Q: The target is a DUF1573 domain-containing protein from Flavobacteriales.

Target sequence: MKKFILGIALGLAGIVSVSAQEFTFAEEFVNPDTNDVVIDYGTIENGADGQRTFVFTNTGAKPLVISRVQTSCGCTTPEYSKEPVLPGAEGKIVVKYDTKRTGPFQKSITVYSNAEEAGRKVLKIKGTIKS

Starting minibinder sequence: EEEEEEKKIKKFLKKVKEEYFEEYGYYEEIEIIFDFENKEALVNGKKYSYPFDFSYKYLHVIKDADYDMEDGKLKIIFRKKQ

The two are predicted to dock like this:
Amino acid sequence: MKKFILGIALGLAGIVSVSAQEFTFAEEFVNPDTNDVVIDYGTIENGADGQRTFVFTNTGAKPLVISRVQTSCGCTTPEYSKEPVLPGAEGKIVVKYDTKRTGPFQKSITVYSNAEEAGRKVLKIKGTIKS
Amino acid sequence: EEEEEEKKIKKFLKKVKEEYFEEYGYYEEIEIIFDFENKEALVNGKKYSYPFDFSYKYLHVIKDADYDMEDGKLKIIFRKKQ
Repeated sequence: MKKFILGIALGLAGIVSVSAQEFTFAEEFVNPDTNDVVIDYGTIENGADGQRTFVFTNTGAKPLVISRVQTSCGCTTPEYSKEPVLPGAEGKIVVKYDTKRTGPFQKSITVYSNAEEAGRKVLKIKGTIKS
Repeated sequence: EEEEEEKKIKKFLKKVKEEYFEEYGYYEEIEIIFDFENKEALVNGKKYSYPFDFSYKYLHVIKDADYDMEDGKLKIIFRKKQ
């Protein structure tokens, strides 16, 4: 039998850390300069459809659970899946702005979850409702 | 001209945030109501005059705040970062 030469050349690269849970929002929502997650309604008619949907993927290694979504005023109504978002799966956060409120607006939406650090993610909506 | 007004607006907002969030320290948010017609602002209810023309074209200066219109006046809310 020929002798087996066990050559293990281990060039270990640096340690790569993978987050337990991680929101990765669809690119169309992400401002590339600020990394803000934003939906801009643009300028829309009074009473037009105020519903918009943020789409994200859980790019972490463990199930992502949204515990609460808080808006800055009653003029914005959030909805979200209560079920865990498994690794690699998509989740949605639906917001509805009251488009009977005329004029320019910008509002924060705070997403509470079991994702790493702070446990919070801030989303924004903005636009202008015609008179 | 617009660049000059933007600088004045940014300076006013920075001063208000420093006063209420850093110097006093116990405010969790700042409400500013801009009355464009009279060039006056209410900052947490306190009246200020300001040396700039503020209008909708300068809203891009307000990046880290909520805003909308109320009774023809621009209402802005800054919240203290955690």

A: Every structure and effect described here is a computational prediction, and none has been confirmed by experiment.

Q: The first step changes Lys63 to Asn, in a binder loop. What happens?

A: Predicted affinity increases. Lys63 makes backbone hydrogen bonds with the target's Gln106 and Lys124, while Asn63 keeps only the Gln106 link. Binder Ile62 also loses its bond to target Gln106, and binder Gln82 its bond to target Arg120. These losses do not explain a gain, though removing a positive charge near Lys124 may help. Asn63 enters the working design.

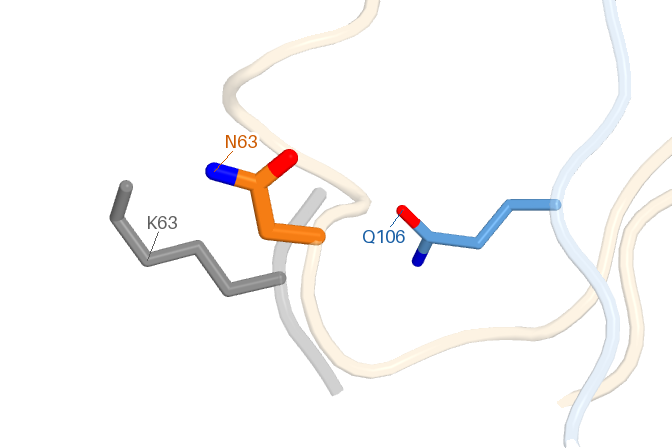
Lys63 to Asn beside target Gln106, with the old side chain gray, the new one orange and target residues blue. Only one of the repeated predictions is pictured each time, with dashes for its possible hydrogen bonds; only those that persist from model to model count as bonds in the text.

Q: What about Leu59 to Arg and Asp64 to His in the loop, with Met69 to Lys in the binder's fourth strand?

A: The combination is predicted to be very harmful, and the binder no longer has a reliable placement. In the working design, Leu59 rests against target Pro104, Met69 covers target Gly103 and Pro104, and Asp64 only grazes target Gln106. Charged side chains probably suit this nonpolar patch poorly, but no single substitution can be blamed. All are dropped.

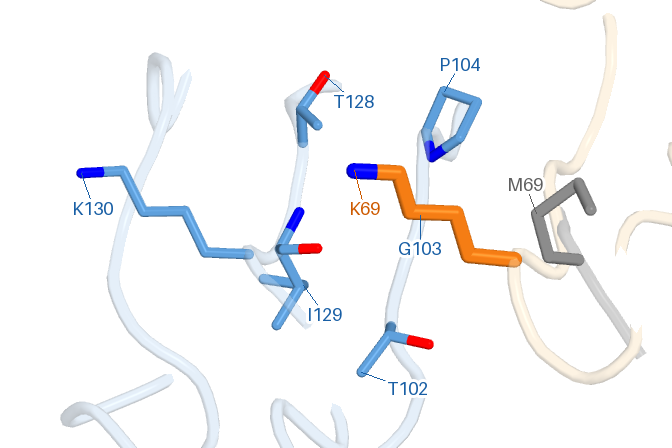
Met69 to Lys, laid onto the earlier pose, near target residues including Gly103 and Pro104.

Q: And Leu59 to Ala alone?

A: This is predicted to diminish binding. Leucine reaches the ring of target Pro104, whereas the short alanine makes no lasting contact with the target. The loss of that hydrophobic contact is the likely cost, and Leu59 stays.

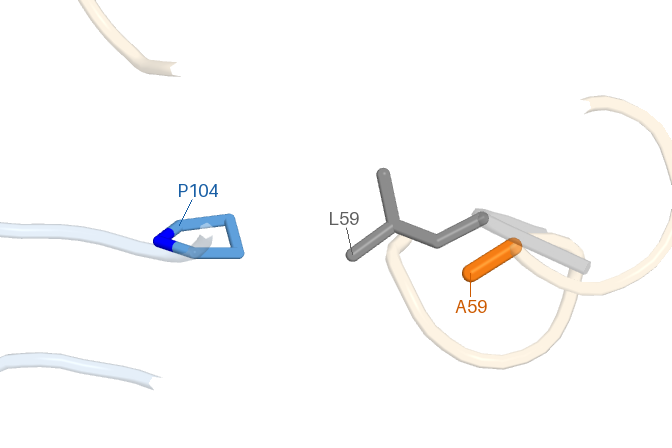
Leu59 to Ala beside target Pro104.

Q: The next step changes Asp66 to Asn, Tyr67 to Thr and Glu70 to Arg, all in the fourth strand. How does it fare?

A: Predicted affinity decreases sharply, leaving the binder's position uncertain. Beforehand, Asp66 hydrogen bonds to the target's Ser72 and to both the side chain and backbone of its Ser108. Tyr67 lies against target Pro104, Phe105 and Gln106, pairing backbone to backbone with Gln106. Glu70 has no steady contact. Disturbing two closely engaged neighbours is a plausible cause, though the effects cannot be separated. The working design is unchanged.

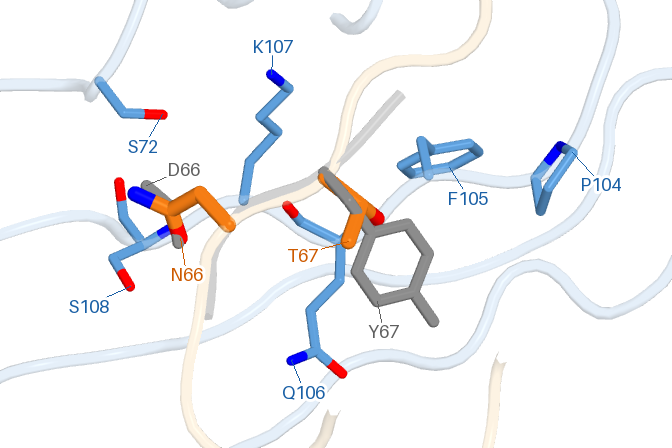
Asp66 to Asn and Tyr67 to Thr, laid onto the earlier pose, with target Ser72 and Pro104 through Ser108.

Q: What comes of Asp66 to Ser, Tyr67 to Phe and Met69 to Ala in the same strand?

A: Together they are predicted to diminish binding greatly. Phe67 retains the tyrosine's contacts, and Ala69 still meets target Gly103 and Pro104, even adding a backbone bond with Pro104. Ser66, however, only brushes the target and loses the aspartate's bonds to target Ser72 and Ser108. That makes position 66 the leading suspect, without clearing the others. None is kept.

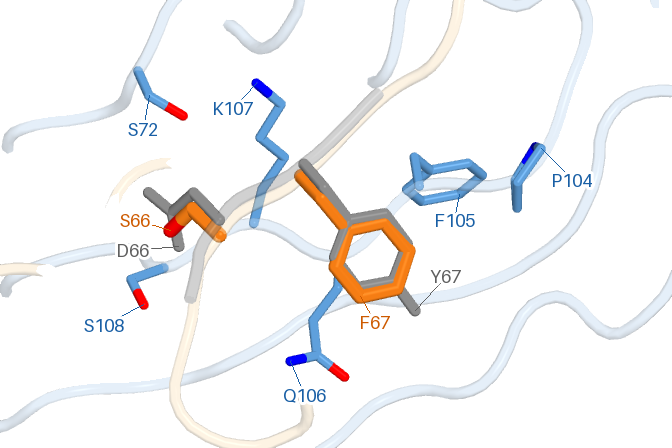
Tyr67 to Phe and Asp66 to Ser, with target Ser72 and Pro104 through Ser108.

Q: What does Tyr56 to Phe do, in a binder loop?

A: It is predicted to boost binding. Both rings sit against target Pro104, so the contacts show no clear reason. Phenylalanine lacks the tyrosine hydroxyl, and a wholly nonpolar ring may suit the proline's surroundings better. Phe56 joins the working design.

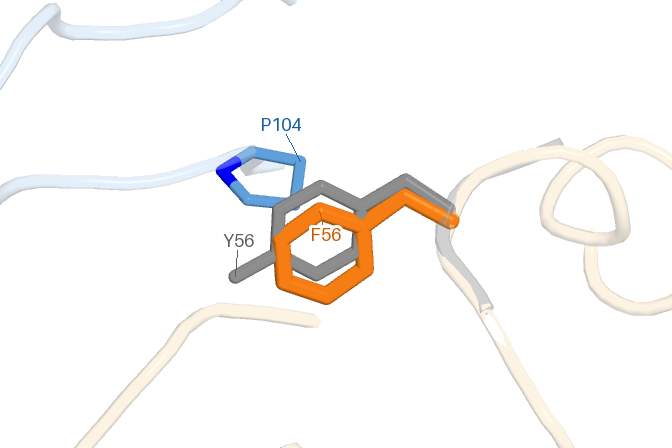
Tyr56 to Phe beside target Pro104.

Q: Back in the fourth strand, what about Tyr67 to Ile?

A: A large decrease in predicted affinity follows. Isoleucine still touches target Pro104, Phe105 and Gln106 and keeps the backbone pairing, and binder Ile62 gains a backbone bond to Gln106. But binder Asp66 loses a hydrogen bond and close contact with target Ser108, and binder Asp68 comes away from target Phe105. The flat ring may help seat the whole strand in a way a branched side chain cannot. Tyr67 stays.

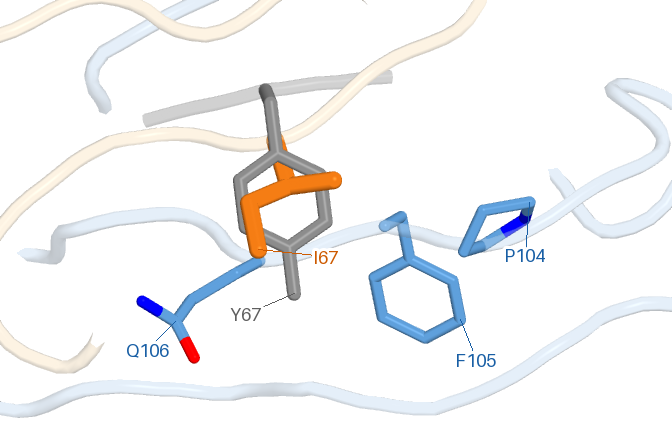
Tyr67 to Ile against target Pro104, Phe105 and Gln106.

Q: How about Phe36 to Leu, in another binder loop?

A: It is predicted to be harmless, with no real gain. Neither side chain makes steady contact with the target, and the position remains hydrophobic. The working design keeps Phe36.

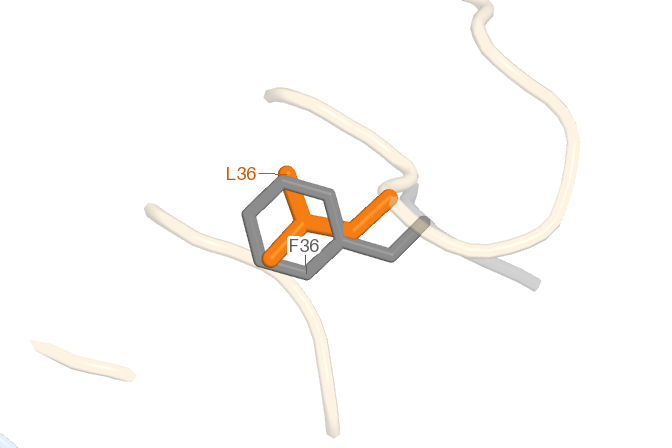
Phe36 to Leu, with no target residue close enough to draw.

Q: What is the effect of Asn63 to Phe?

A: The substitution is predicted to be harmful. The backbone bond with target Gln106 persists and one with target Lys124 returns, so the contacts do not account for the decline. A bulky hydrophobic ring may be a poor match for these polar neighbours. Asn63 remains.

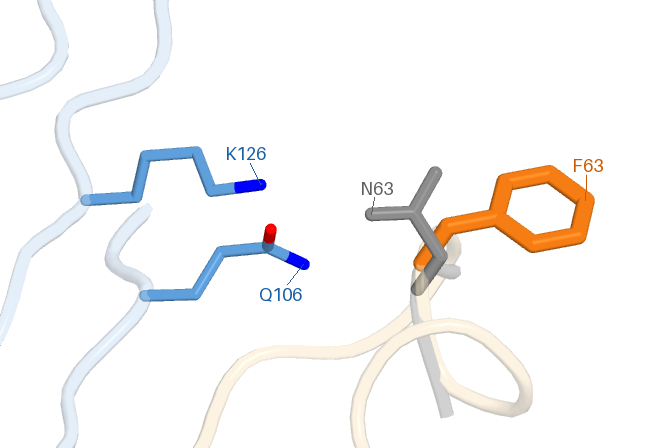
Asn63 to Phe near target Gln106 and Lys126.

Q: And next door in the loop, Ile62 to Leu?

A: Predicted affinity is essentially unchanged. Ile62 only skims target Gln106, and Leu62 has no persistent contact. Target Lys124 gains a backbone bond with binder Asp64 and a salt bridge with binder Asp66, but these bring no net benefit. The substitution is not adopted at this step.

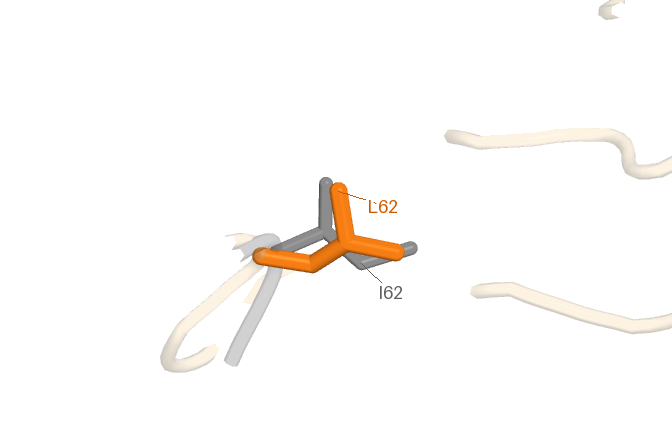
Ile62 to Leu, with no target residue close enough to draw.

Q: What happens with Tyr67 to Gln?

A: Predicted affinity decreases steeply, and no dependable binding arrangement emerges. Glutamine can form hydrogen bonds, but it lacks the broad ring that tyrosine lays along target Pro104, Phe105 and Gln106. As with isoleucine, losing that ring is the likely problem. Tyr67 is retained.

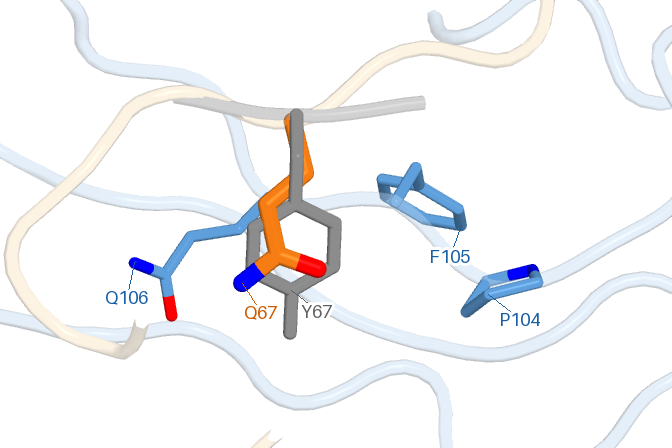
Tyr67 to Gln, laid onto the earlier pose, with target Pro104, Phe105 and Gln106.

Q: This step combines Phe56 to Tyr in the loop with Tyr67 to Arg and Glu70 to Met in the strand. What is the result?

A: The set is predicted to be severely harmful, and the complex cannot be modelled with confidence. It reverses the earlier gain beside target Pro104, removes the ring at 67, and replaces a glutamate that has only marginal contact with target Arg101. The other results at 67 point to the arginine, although it is not isolated here. Nothing carries forward.

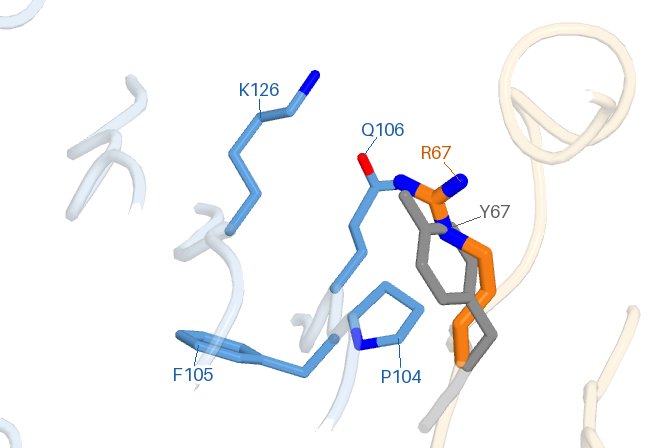
Tyr67 to Arg, laid onto the earlier pose, with target Pro104, Phe105, Gln106 and Lys126.

Q: What about Glu2 to Ser, near the binder's amino terminus?

A: Predicted affinity holds steady. Neither residue engages the target in any lasting way, so this charge seems to matter little to the interface. Glu2 stays.

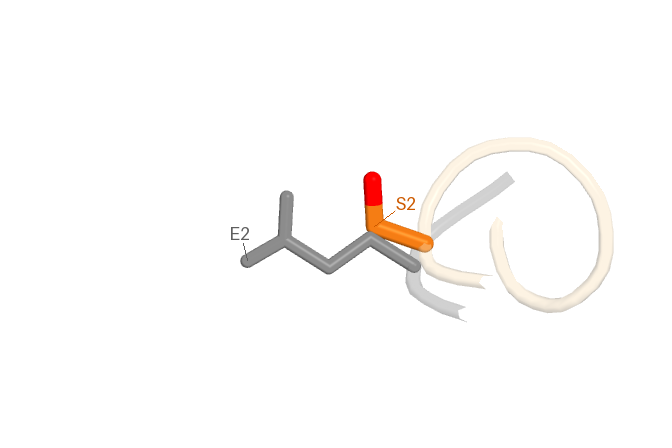
Glu2 to Ser, with no target residue close enough to draw.

Q: How do Phe36 to Leu and Ile62 to Leu fare together with Ile76 to Val, in the binder's fifth strand?

A: This trio is predicted to boost binding. Positions 36 and 76 have no steady target contact before or after, while Leu62 makes a backbone bond with target Gln106, which Ile62 only skims. Each leucine is neutral alone and Val76 is not tested separately, so the gain could come from the valine or from the combination. A subtle repacking of the binder is one possibility. All three enter the working design.

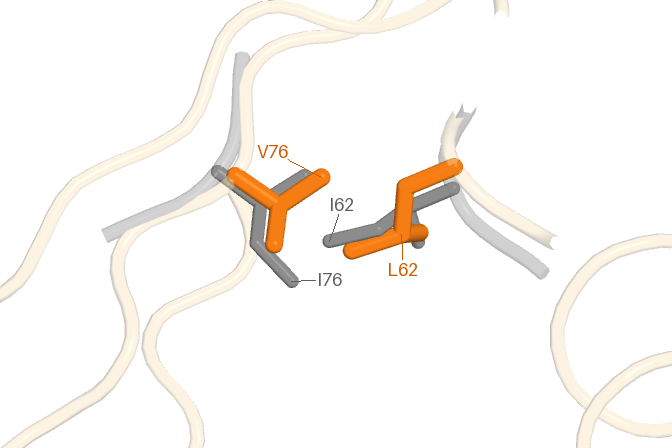
Ile62 to Leu and Ile76 to Val, with no target residue close enough to draw.

Q: What about Phe56 to Gln and Asn63 to Asp in the loop, plus Arg79 to Leu in the fifth strand?

A: Predicted affinity decreases. Gln56 still meets target Pro104, but without an aromatic face. Asp63 keeps the backbone bonds with target Gln106 and Lys124, yet brings a negative charge close to target Asp36. Leu79 gives up the arginine's faint contact with target Ser72. Poorer packing and charge repulsion could both contribute, and the set is discarded.

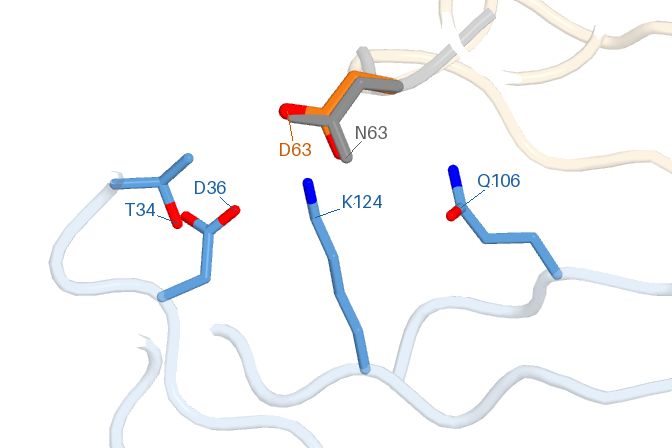
Asn63 to Asp among target Thr34, Asp36, Gln106 and Lys124.

Q: What does Glu22 to Tyr do, in the binder's first helix?

A: It is predicted to be harmless but no improvement. Neither residue has a steady target contact. Elsewhere, target Lys124 trades its backbone bond with binder Asn63 for one with Asp64 and a salt bridge with Asp66, while binder Leu62 loses its bond to target Gln106. These arrangements appear roughly equivalent, and Glu22 is kept.

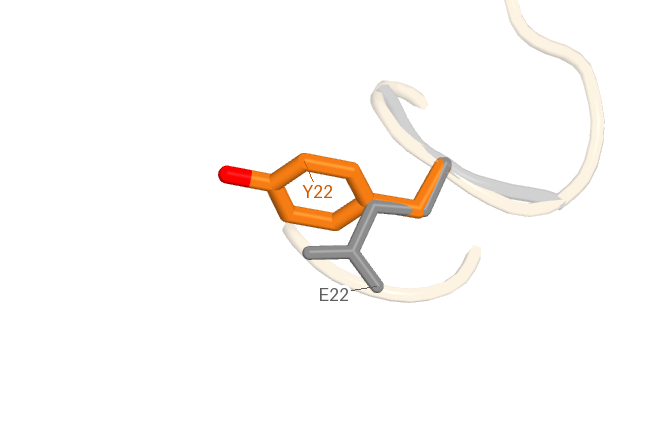
Glu22 to Tyr, with no target residue close enough to draw.

Q: And Asp66 to Phe, in the fourth strand?

A: It is predicted to diminish binding substantially. The ring lies against target Ser72, Lys107 and Ser108, but cannot make the aspartate's hydrogen bonds to the serines. Filling the space is apparently not enough at this polar site. Asp66 stays.

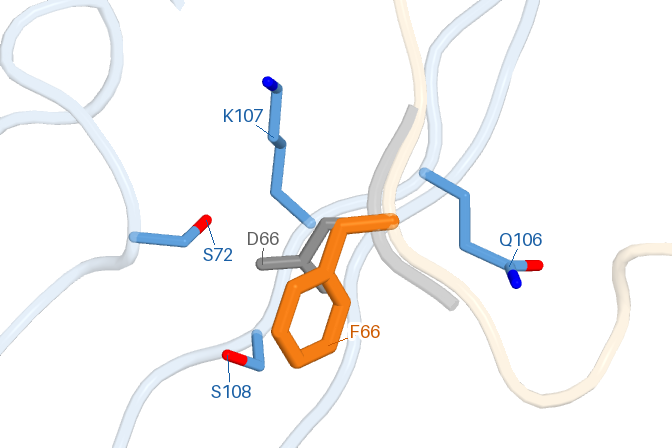
Asp66 to Phe with target Ser72, Gln106, Lys107 and Ser108.

Q: What follows from Tyr67 to Asp?

A: The predicted effect is very harmful, with no trustworthy placement of the binder. A short, charged side chain is unlikely to replace the ring's broad contact with target Pro104, Phe105 and Gln106, which fits the other single substitutions here. The working design keeps Tyr67.

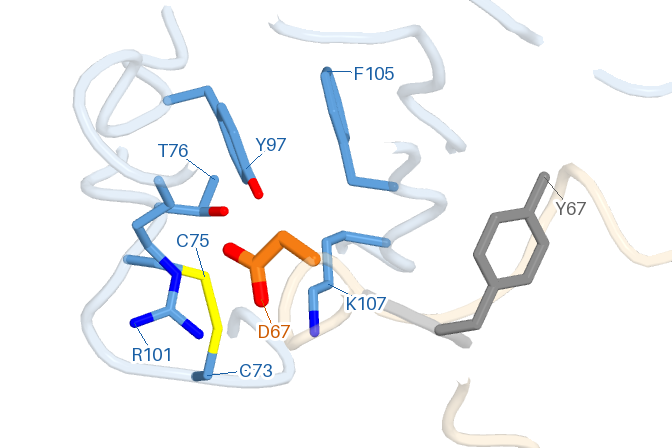
Tyr67 to Asp, laid onto the earlier pose, with target residues including Tyr97, Arg101, Phe105 and Lys107.

Q: How does Asn63 to Glu turn out, in the loop?

A: Predicted affinity stays about the same. Glu63 keeps the backbone bond with target Gln106 but loses the one with target Lys124, which instead engages binder Asp64 and Asp66. Binder Leu62 loses its Gln106 bond too. Negative charge is thus tolerated at 63, perhaps because glutamate is long enough to turn away from target Asp36. Asn63 is retained.

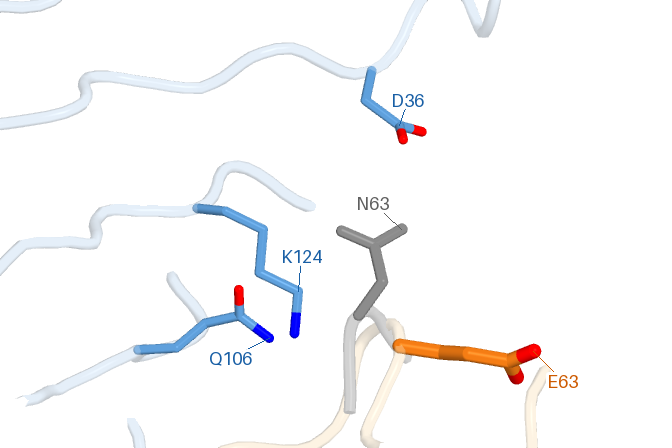
Asn63 to Glu near target Asp36, Gln106 and Lys124.

Q: Which design comes out best overall?

A: It is the one carrying Phe36 to Leu, Tyr56 to Phe, Ile62 to Leu, Lys63 to Asn and Ile76 to Val. Its predicted affinity is far higher than that of the starting design, and its interface is modelled with confidence.

Final sequence: EEEEEEKKIKKFLKKVKEEYFEEYGYYEEIEIIFDLENKEALVNGKKYSYPFDFSFKYLHVLNDADYDMEDGKLKVIFRKKQ

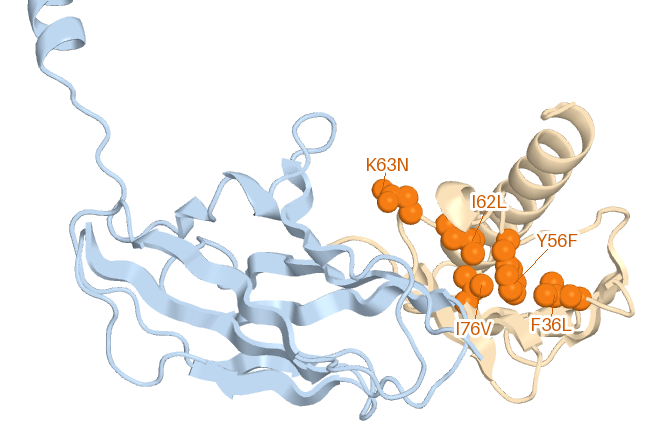
The whole final complex, with the target pale blue, the binder pale orange and side chains that differ from the start as orange spheres.

Q: What does this target want from a binder?

A: The predictions favor a binder strand running along the target's Pro104 to Ser108, paired with the backbone of Gln106. Binder position 67 is best served by tyrosine's broad ring, since isoleucine, glutamine and aspartate each do far worse, and phenylalanine is untested alone. Position 66 favors aspartate, which hydrogen bonds to target Ser72 and Ser108. Binder Asp68 forms salt bridges with target Arg101 and Lys107, suggesting a need for an acid there, though it is never varied.

Around target Pro104, the predictions favor nonpolar side chains, with phenylalanine at binder position 56, leucine at 59 and methionine at 69, although 69 is only changed in combinations. Binder residues 62, 63 and 65 add backbone bonds with target Gln106. At 63, asparagine or glutamate is preferred, with asparagine outdoing both lysine and phenylalanine.

The things to avoid are removing the ring at 67, giving up the hydrogen bonds at 66 and shortening 59 to alanine. Less certainly, the predictions also argue against charges beside target Pro104 and an aspartate close to target Asp36.